# Reading an Antibody Interface on a Thioredoxin-Family Protein

## The target and its site

The target was a thioredoxin family protein from an uncultured *Aquimarina* species; the sequence used may be a single domain of it. Proteins of this family typically carry a pair of redox-active cysteines.

Target sequence: MYTEKEHLVLYDFISEHCLPCKMMKPTMVALKKRMKGKIDIVKISADESPDYAKALNLKSFPSFVLVKENNIIWRHSGMLSLKDFIEALNEFVTLKTK

The antibody's site on this protein combined several kinds of surface. A helix supplied Pro50, Asp51, Tyr52, Lys54, Ala55 and Leu56. Neighbouring strands supplied mostly greasy side chains, among them Tyr11, Phe13, Ile44, Val65, Val67 and Ile72. Loops added polar and charged groups: His7, Asp47, Glu48, Ser49 and Asn70.

Every structure and every change in binding described here was computed by a model; none was measured in a laboratory.

## The starting antibody

The binder was an antibody Fv, a heavy and a light variable domain. Residues are numbered sequentially along each chain, not by an antibody numbering scheme.

Starting design: VH: QVQLQQPGTDLVKPGASVKLSCKASGYKFTFFFIHWVKQRPGQGLEWIGNIFQIYGHVNQNEKFKNKATLTVDKSSSTAYMHLSSLTSEDSAVYYCAIAGSLLKYWGQGTTLTVSS VL: DIVMTQSQKFMSTSVGDRVSVTCKASQNVGNNLAWYQQKPGQSPKALIYSASKRFSGVPDRFTGSGSGTDFTLTISDVQSEDLTEYFCEQRYSSTVTFGGGTKLEIK

In the starting model, heavy Phe31 in CDR-H1 reached into the greasy strand-and-helix surface, touching Tyr11, Phe13, Tyr52, Leu56, Val65, Val67 and Ile72. Its backbone also hydrogen-bonded to Tyr52. Heavy Phe33 and heavy Phe52 covered the helix around Tyr52 and Ala55, while heavy Ile54 and heavy Tyr55 lay against the strand at Ile72. The light chain worked mainly through polar contacts: Tyr49 with Glu48, Ser50 with the backbone of Asp47, Lys53 with Glu16, and Arg91 with Asp51.

Each step below tested one or more swaps on the parent, meaning the best design so far. A useful exercise is to guess each outcome before reading on.

## CDR-H1 and the CDR-H3 loop

Step 1 combined heavy F31M + heavy F33H + heavy S101I. Phe31 filled the greasy surface described above, Phe33 packed against Asp51, Tyr52 and Ala55, and Ser101 in CDR-H3 made only slight contact with Ile44, Ser49 and Tyr52. Per the model, this set probably impaired recognition of the target, so the parent stayed. The new side chains could not be placed with confidence. One plausible cost was at position 33, where histidine is more polar than the phenylalanine that had covered Tyr52 and Ala55, but the swaps were not tested separately.

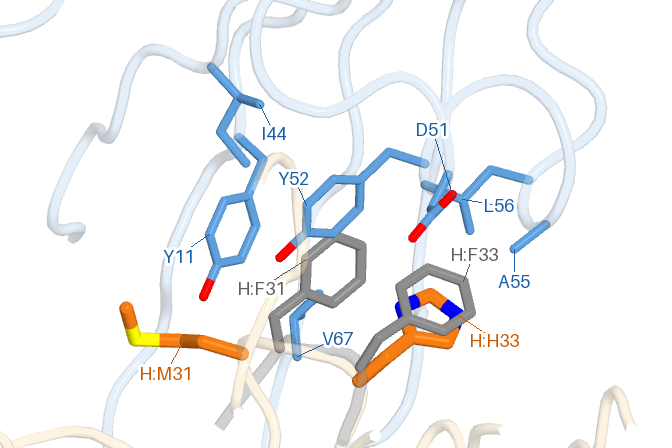
Close-up of heavy F31M and heavy F33H laid onto the earlier design's pose, with old side chains in gray, new ones in orange and target residues, including Tyr52, Ala55 and Leu56, in blue. Dashes in these pictures mark polar contacts in a single prediction; the text counts only contacts that most of the models share.

Step 2 returned to Phe31 with a different replacement: heavy F31I + heavy G100S + light R91G. Gly100 in CDR-H3 lay lightly against Ser49 and Tyr52, and light Arg91 held a salt bridge with Asp51. With these swaps in place, the parent was predicted to be roughly matched as a binder of the target, and it was kept. No reliable placement emerged for the new residues. Isoleucine is still greasy, which may have suited the surface around Phe31, though losses and gains among the three swaps could also have cancelled out.

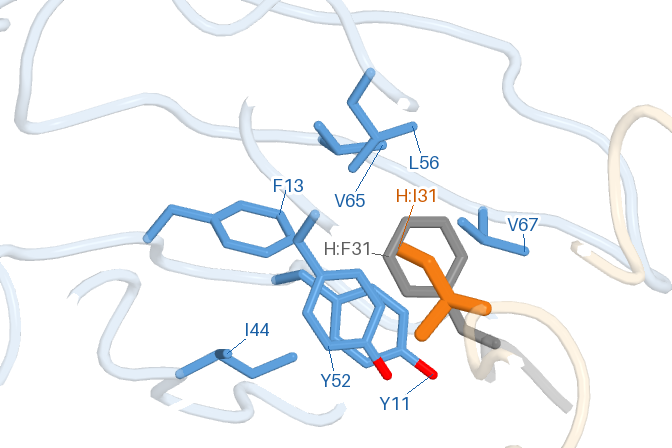
Close-up of heavy F31I, with target residues including Tyr11, Phe13, Leu56 and Val67.

Step 3 paired heavy F29V + heavy S101A. Phe29, in CDR-H1, only grazed Tyr11, and Ser101 again made slight contact with Ile44, Ser49 and Tyr52. With both swaps, the complex was predicted to form less readily, and the parent was retained. The model gave no dependable view of either new side chain. Such light contacts do not explain the loss, and nothing here says which swap caused it.

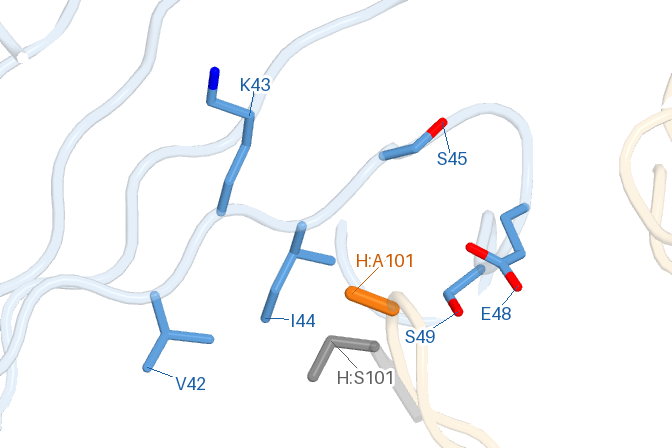
Close-up of heavy S101A, with target residues including Ile44, Glu48 and Ser49.

## CDR-H2 and its neighbour CDR-H1

Step 4 tested heavy F52Y + heavy Y55E + light N32L. Phe52 packed against Tyr52, Ala55 and Leu56; Tyr55 lay on Ile72; light Asn32, in CDR-L1, made slight contact with Pro50. Introducing the three swaps decreased the predicted affinity for the target, and the parent carried on. The new contacts were not resolved with confidence. Tyrosine at 52 adds a polar hydroxyl where phenylalanine had met Ala55 and Leu56, a possible cost, but the other two swaps may share the blame.

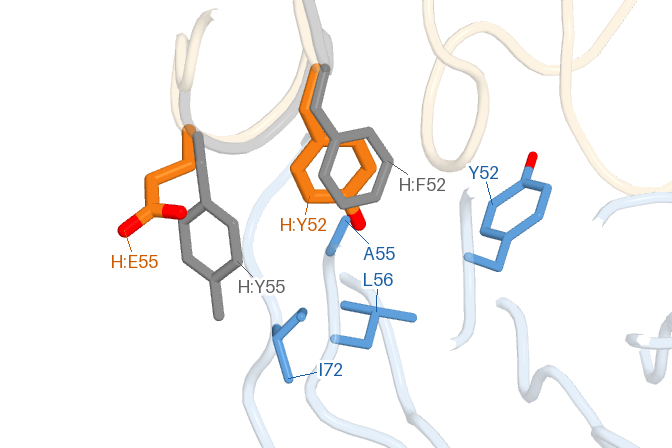
Close-up of heavy F52Y and heavy Y55E laid onto the earlier design's pose, with target residues Tyr52, Ala55, Leu56 and Ile72.

Step 5 moved back to CDR-H1 with heavy K28T + heavy F29D. Lys28 packed on His7, and Phe29 had its slight contact with Tyr11. Per the model, the pair probably impaired recognition of the target, leaving the parent in place. Neither new residue had a trustworthy pose. Threonine is shorter than lysine and carries no charge, so it may have given up contact at this edge; the pairing leaves the effect of the aspartate open.

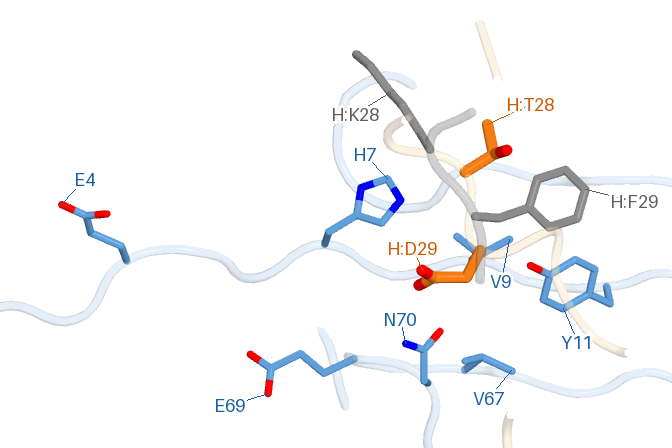
Close-up of heavy K28T and heavy F29D, with target residues including His7, Val9, Tyr11 and Asn70.

Step 6 made two conservative-looking swaps, heavy F29L + heavy Y55F. Phe29 grazed Tyr11, and Tyr55 packed on Ile72. Against this variant, the parent was predicted to remain the better binder of the target, so it was kept. The model did not settle where the new side chains would sit. Both replacements are still greasy, and the known contacts do not explain the result.

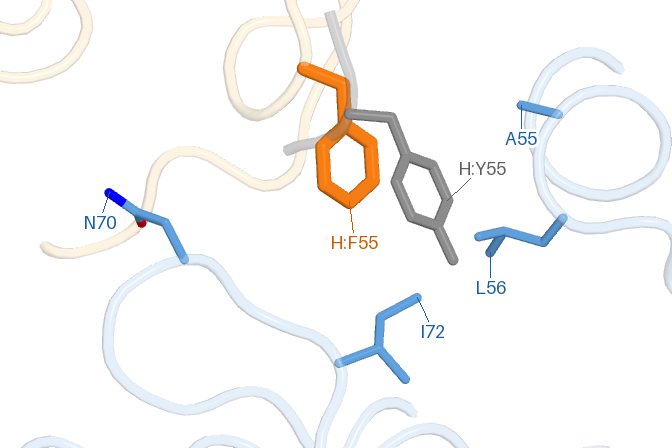
Close-up of heavy Y55F, with target residues Ala55, Leu56, Asn70 and Ile72.

Step 7 joined heavy Q53V + heavy Y55E. Gln53 made light contact with Asn70, and Tyr55 again packed on Ile72. Carrying both swaps, the binder was predicted to form its complex with the target less readily, and the parent was unchanged. The new side chains had no confident placement. Valine cannot offer the polar side-chain groups that glutamine could present near Asn70, which may have mattered, but the effect of glutamate at 55 was not separated from it.

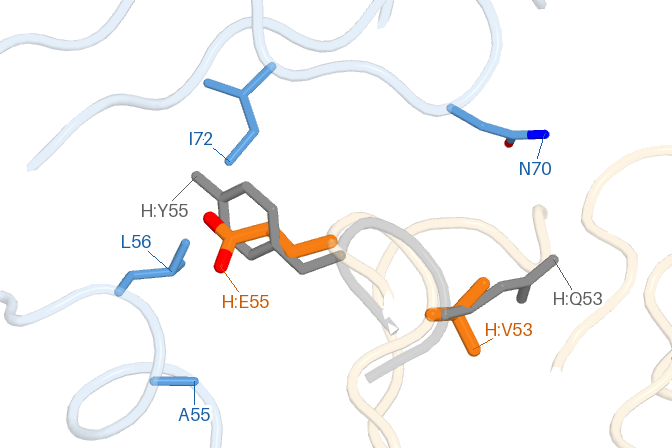
Close-up of heavy Q53V and heavy Y55E, with target residues Ala55, Leu56, Asn70 and Ile72.

Step 8 spread its swaps over three loops: heavy K28T + heavy I54L + heavy A99K. Lys28 packed on His7, Ile54 packed on Val67, Asn70 and Ile72, and Ala99 in CDR-H3 just met Tyr52. Introducing this set decreased the predicted affinity for the target, and the parent was kept. No firm picture of the new contacts was available. Loss of the long, charged lysine at 28 is one candidate cause, as in step 5, but the combination does not isolate it.

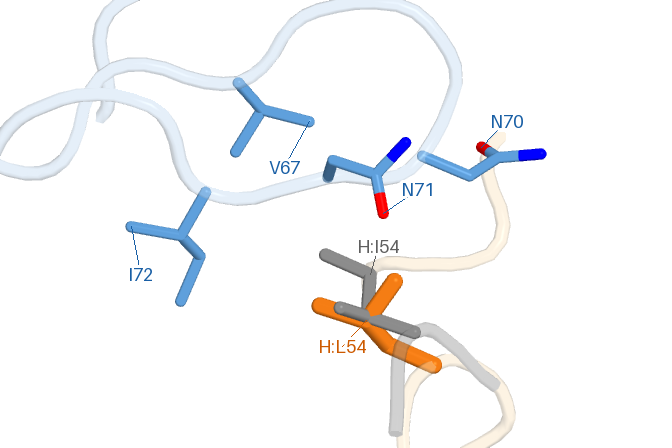
Close-up of heavy I54L, with target residues Val67, Asn70, Asn71 and Ile72.

## CDR-H2, CDR-H3 and the light-chain edge

Step 9 tested heavy I54P + heavy A99P + light Y49R. Ile54 packed on Val67, Asn70 and Ile72, Ala99 had its slight contact with Tyr52, and light Tyr49 packed on and hydrogen-bonded to Glu48. Per the model, the set probably enhanced recognition of the target, and it became the new parent. Pro54 kept only a light contact with Asn70, Pro99 had no steady contact, and heavy Phe31 no longer packed on Phe13. Light Arg49, however, formed a salt bridge with Glu48 while still packing on it. That pairing of opposite charges is the likeliest source of the gain, though the swaps were not tested alone.

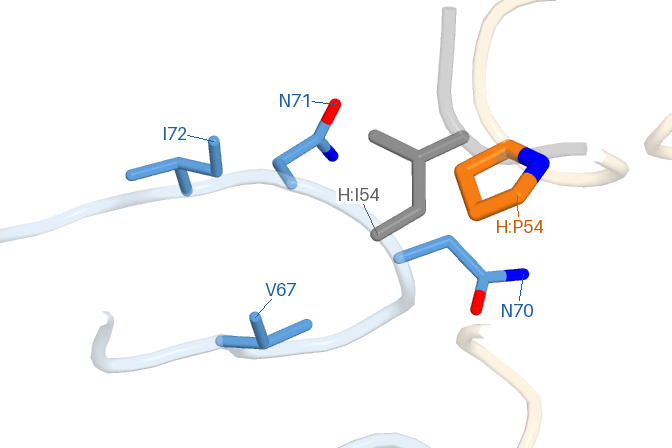
Close-up of heavy I54P, with target residues Val67, Asn70, Asn71 and Ile72.

Step 10 built on that parent with heavy T30L + heavy P54I + heavy P99R. Thr30 hydrogen-bonded to Asn70, Pro54 touched Asn70 only lightly, and Pro99 had no steady partner. With these changes, the parent was predicted to be outperformed as a binder of the target, so all three were carried forward. Leu30 packed on Asn70 and hydrogen-bonded to it through its backbone, and the restored Ile54 also packed there. Elsewhere, Phe29 gained packing on His7, and Phe31 on Phe13 and Val65. Arg99 still had no steady contact. The bulkier leucine probably covered more of the surface at Asn70, though its share of the gain is unknown.

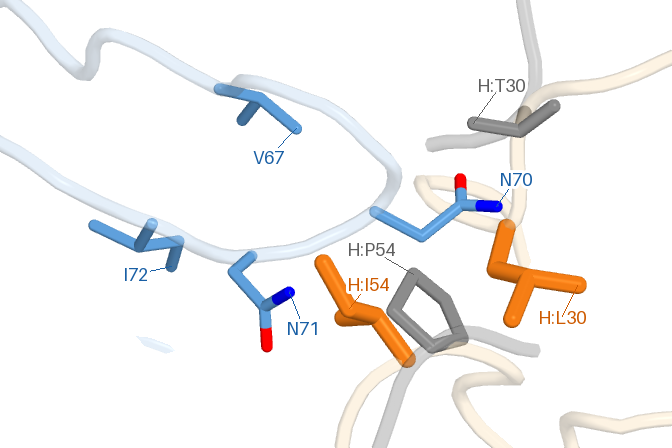
Close-up of heavy T30L and heavy P54I, with target residues Val67, Asn70, Asn71 and Ile72.

Step 11 combined heavy Y55E + light R91Y. In this parent, Tyr55 packed on Leu56 and Ile72, and light Arg91 held its salt bridge with Asp51. The modelled complex was expected to form more readily with both swaps, and they were adopted. Glu55 kept the contact with Ile72 but not the one with Leu56, while Tyr91 packed on Pro50. Heavy Ile54 gained packing on Val67 and Asn71; light Ser50 lost a hydrogen bond to Glu48. An aromatic ring is a good match for proline, which may help explain why the lost salt bridge did not prevent a gain.

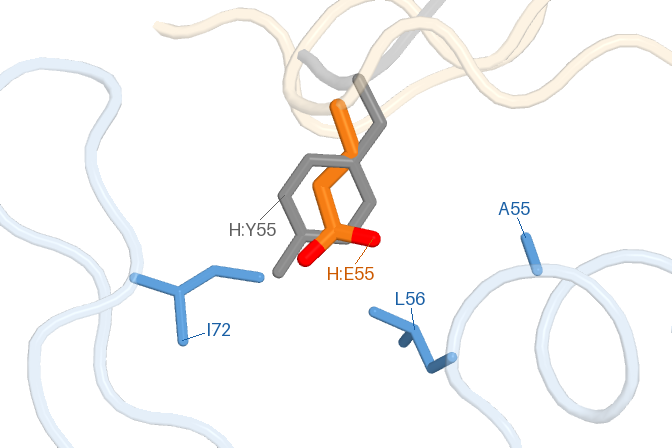
Close-up of heavy Y55E, with target residues Ala55, Leu56 and Ile72.

Step 12 asked three questions at once: heavy F52Y + heavy E55L + light K53Y. Phe52 packed on Tyr52, Ala55 and Leu56, Glu55 on Ile72, and light Lys53 now formed a salt bridge with Glu48. Introducing these swaps greatly decreased the predicted affinity for the target, and the parent was retained. The new side chains were not placed reliably. Tyrosine at light 53 cannot replace lysine's positive charge opposite Glu48, a probable part of the loss, but the step does not apportion it.

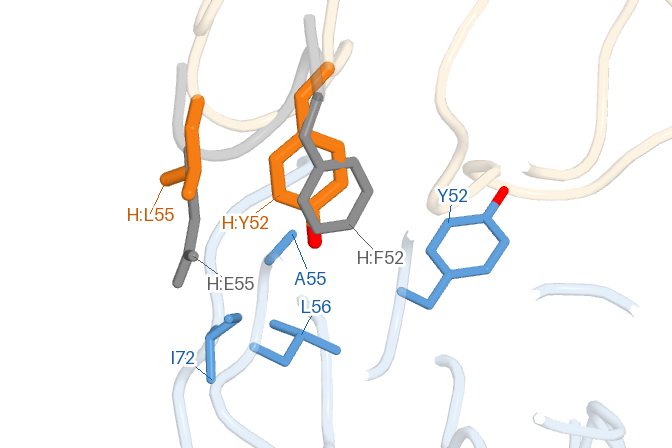
Close-up of heavy F52Y and heavy E55L, with target residues Tyr52, Ala55, Leu56 and Ile72.

## The tip of CDR-H1 and CDR-H3

Step 13 brought together heavy F29D + heavy L102V. Phe29 now packed on Val9, and Leu102 in CDR-H3 had no steady contact with the target. Per the model, the pair probably enhanced recognition of the target, and it became the parent. Asp29 hydrogen-bonded to Tyr11, while Val102 remained without a steady contact. The polar aspartate probably suited Tyr11's hydroxyl, although an indirect effect of the valine cannot be excluded.

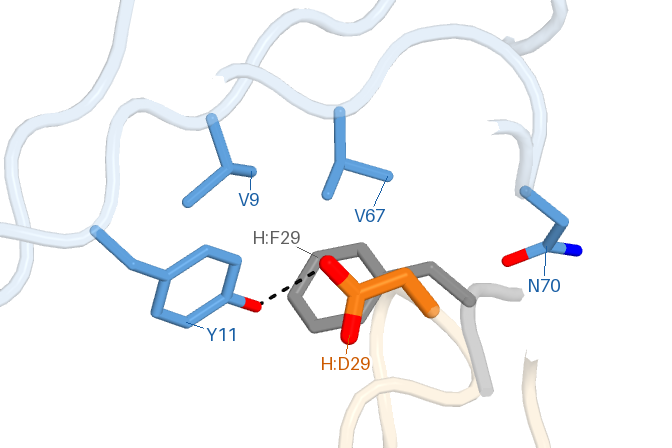
Close-up of heavy F29D, with target residues Val9, Tyr11, Val67 and Asn70.

Step 14 tried heavy K28T + heavy G100K. By this stage Lys28 formed a salt bridge with Asp40, and Gly100 lay lightly against Ser49 and Tyr52. Against this variant, the parent was predicted to be the better binder of the target by a wide margin, and it stayed. No confident contacts could be assigned to the replacements. Threonine has no charge to pair with Asp40, a likely contributor, but the bulky lysine at 100 came with it.

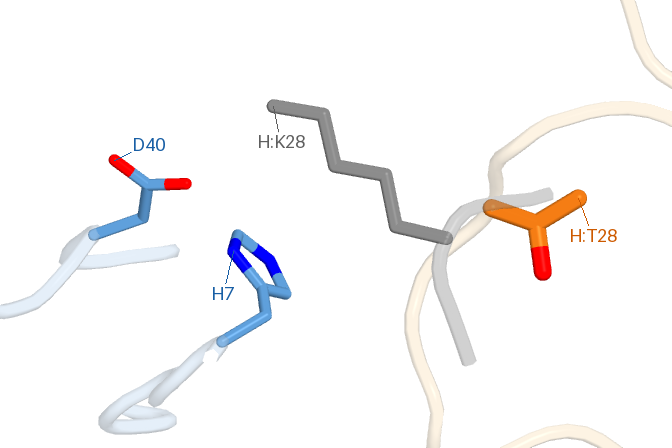
Close-up of heavy K28T laid onto the earlier design's pose, with target residues His7 and Asp40.

Step 15 tested heavy K28T + heavy E55M + heavy S101G. Lys28 held Asp40, Glu55 packed on Ile72, and Ser101 now packed on Ile44. With all three swaps, the complex was predicted to form far less readily, and the parent was kept. The replacements again lacked a dependable pose. Loss of the charge pair with Asp40 is a reasonable partial explanation, with the changes at 55 and 101 still entangled.

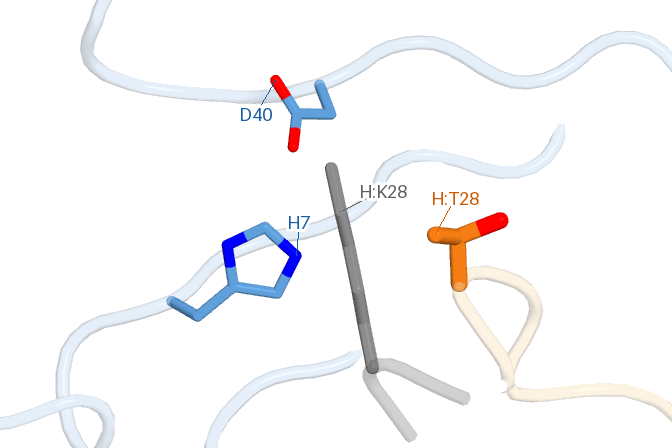
Close-up of heavy K28T laid onto the earlier design's pose, with target residues His7 and Asp40.

## The finished complex

The overall best design was the one adopted at step 13. It was predicted to bind far better than the starting antibody, with moderate confidence in the modelled interface.

Final design: VH: QVQLQQPGTDLVKPGASVKLSCKASGYKDLFFFIHWVKQRPGQGLEWIGNIFQIEGHVNQNEKFKNKATLTVDKSSSTAYMHLSSLTSEDSAVYYCAIRGSVLKYWGQGTTLTVSS VL: DIVMTQSQKFMSTSVGDRVSVTCKASQNVGNNLAWYQQKPGQSPKALIRSASKRFSGVPDRFTGSGSGTDFTLTISDVQSEDLTEYFCEQYYSSTVTFGGGTKLEIK

Relative to the start, it carried heavy F29D + T30L + Y55E + A99R + L102V and light Y49R + R91Y. Heavy Ile54 had been swapped away and then restored.

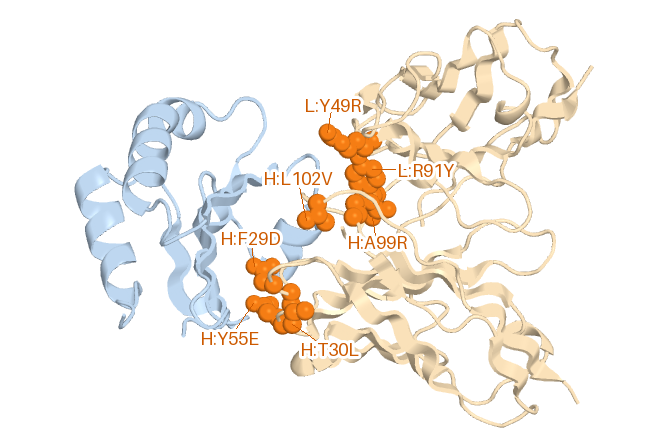
The whole final complex, with the target in pale blue, the binder in pale orange and the side chains that differ from the start shown as orange spheres.

## What this target wants from a binder

The predictions favored a greasy, largely aromatic core on the heavy chain. Phe31 served the surface between Tyr11 and Val67, while Phe33 and Phe52 covered the helix at Tyr52 and Ala55. Isoleucine at 31 was roughly tolerated in company. Histidine at 33 and tyrosine at 52 appeared only in losing combinations, so they are best avoided, without certainty that either was at fault. At 54, isoleucine suited the strand at Val67 and Ile72, and leucine appeared only in a losing set.

Around that core, the predictions favored matched charges. Heavy Lys28 paired with Asp40, and light Arg49 and Lys53 with Glu48. Threonine at 28 lost in every combination tried, which makes lysine the safest choice there, although the swap was never tested alone.

Leucine at heavy 30 suited Asn70, and tyrosine at light 91 suited Pro50. Heavy 29 and 55 depended on context: aspartate and glutamate respectively appeared in both losing and winning combinations, so neither is a general rule. Serine at heavy 101 is worth keeping, since every set that replaced it lost. Heavy 99 and 102 had no steady contact in the final model, so their changes offer no clear contact lesson.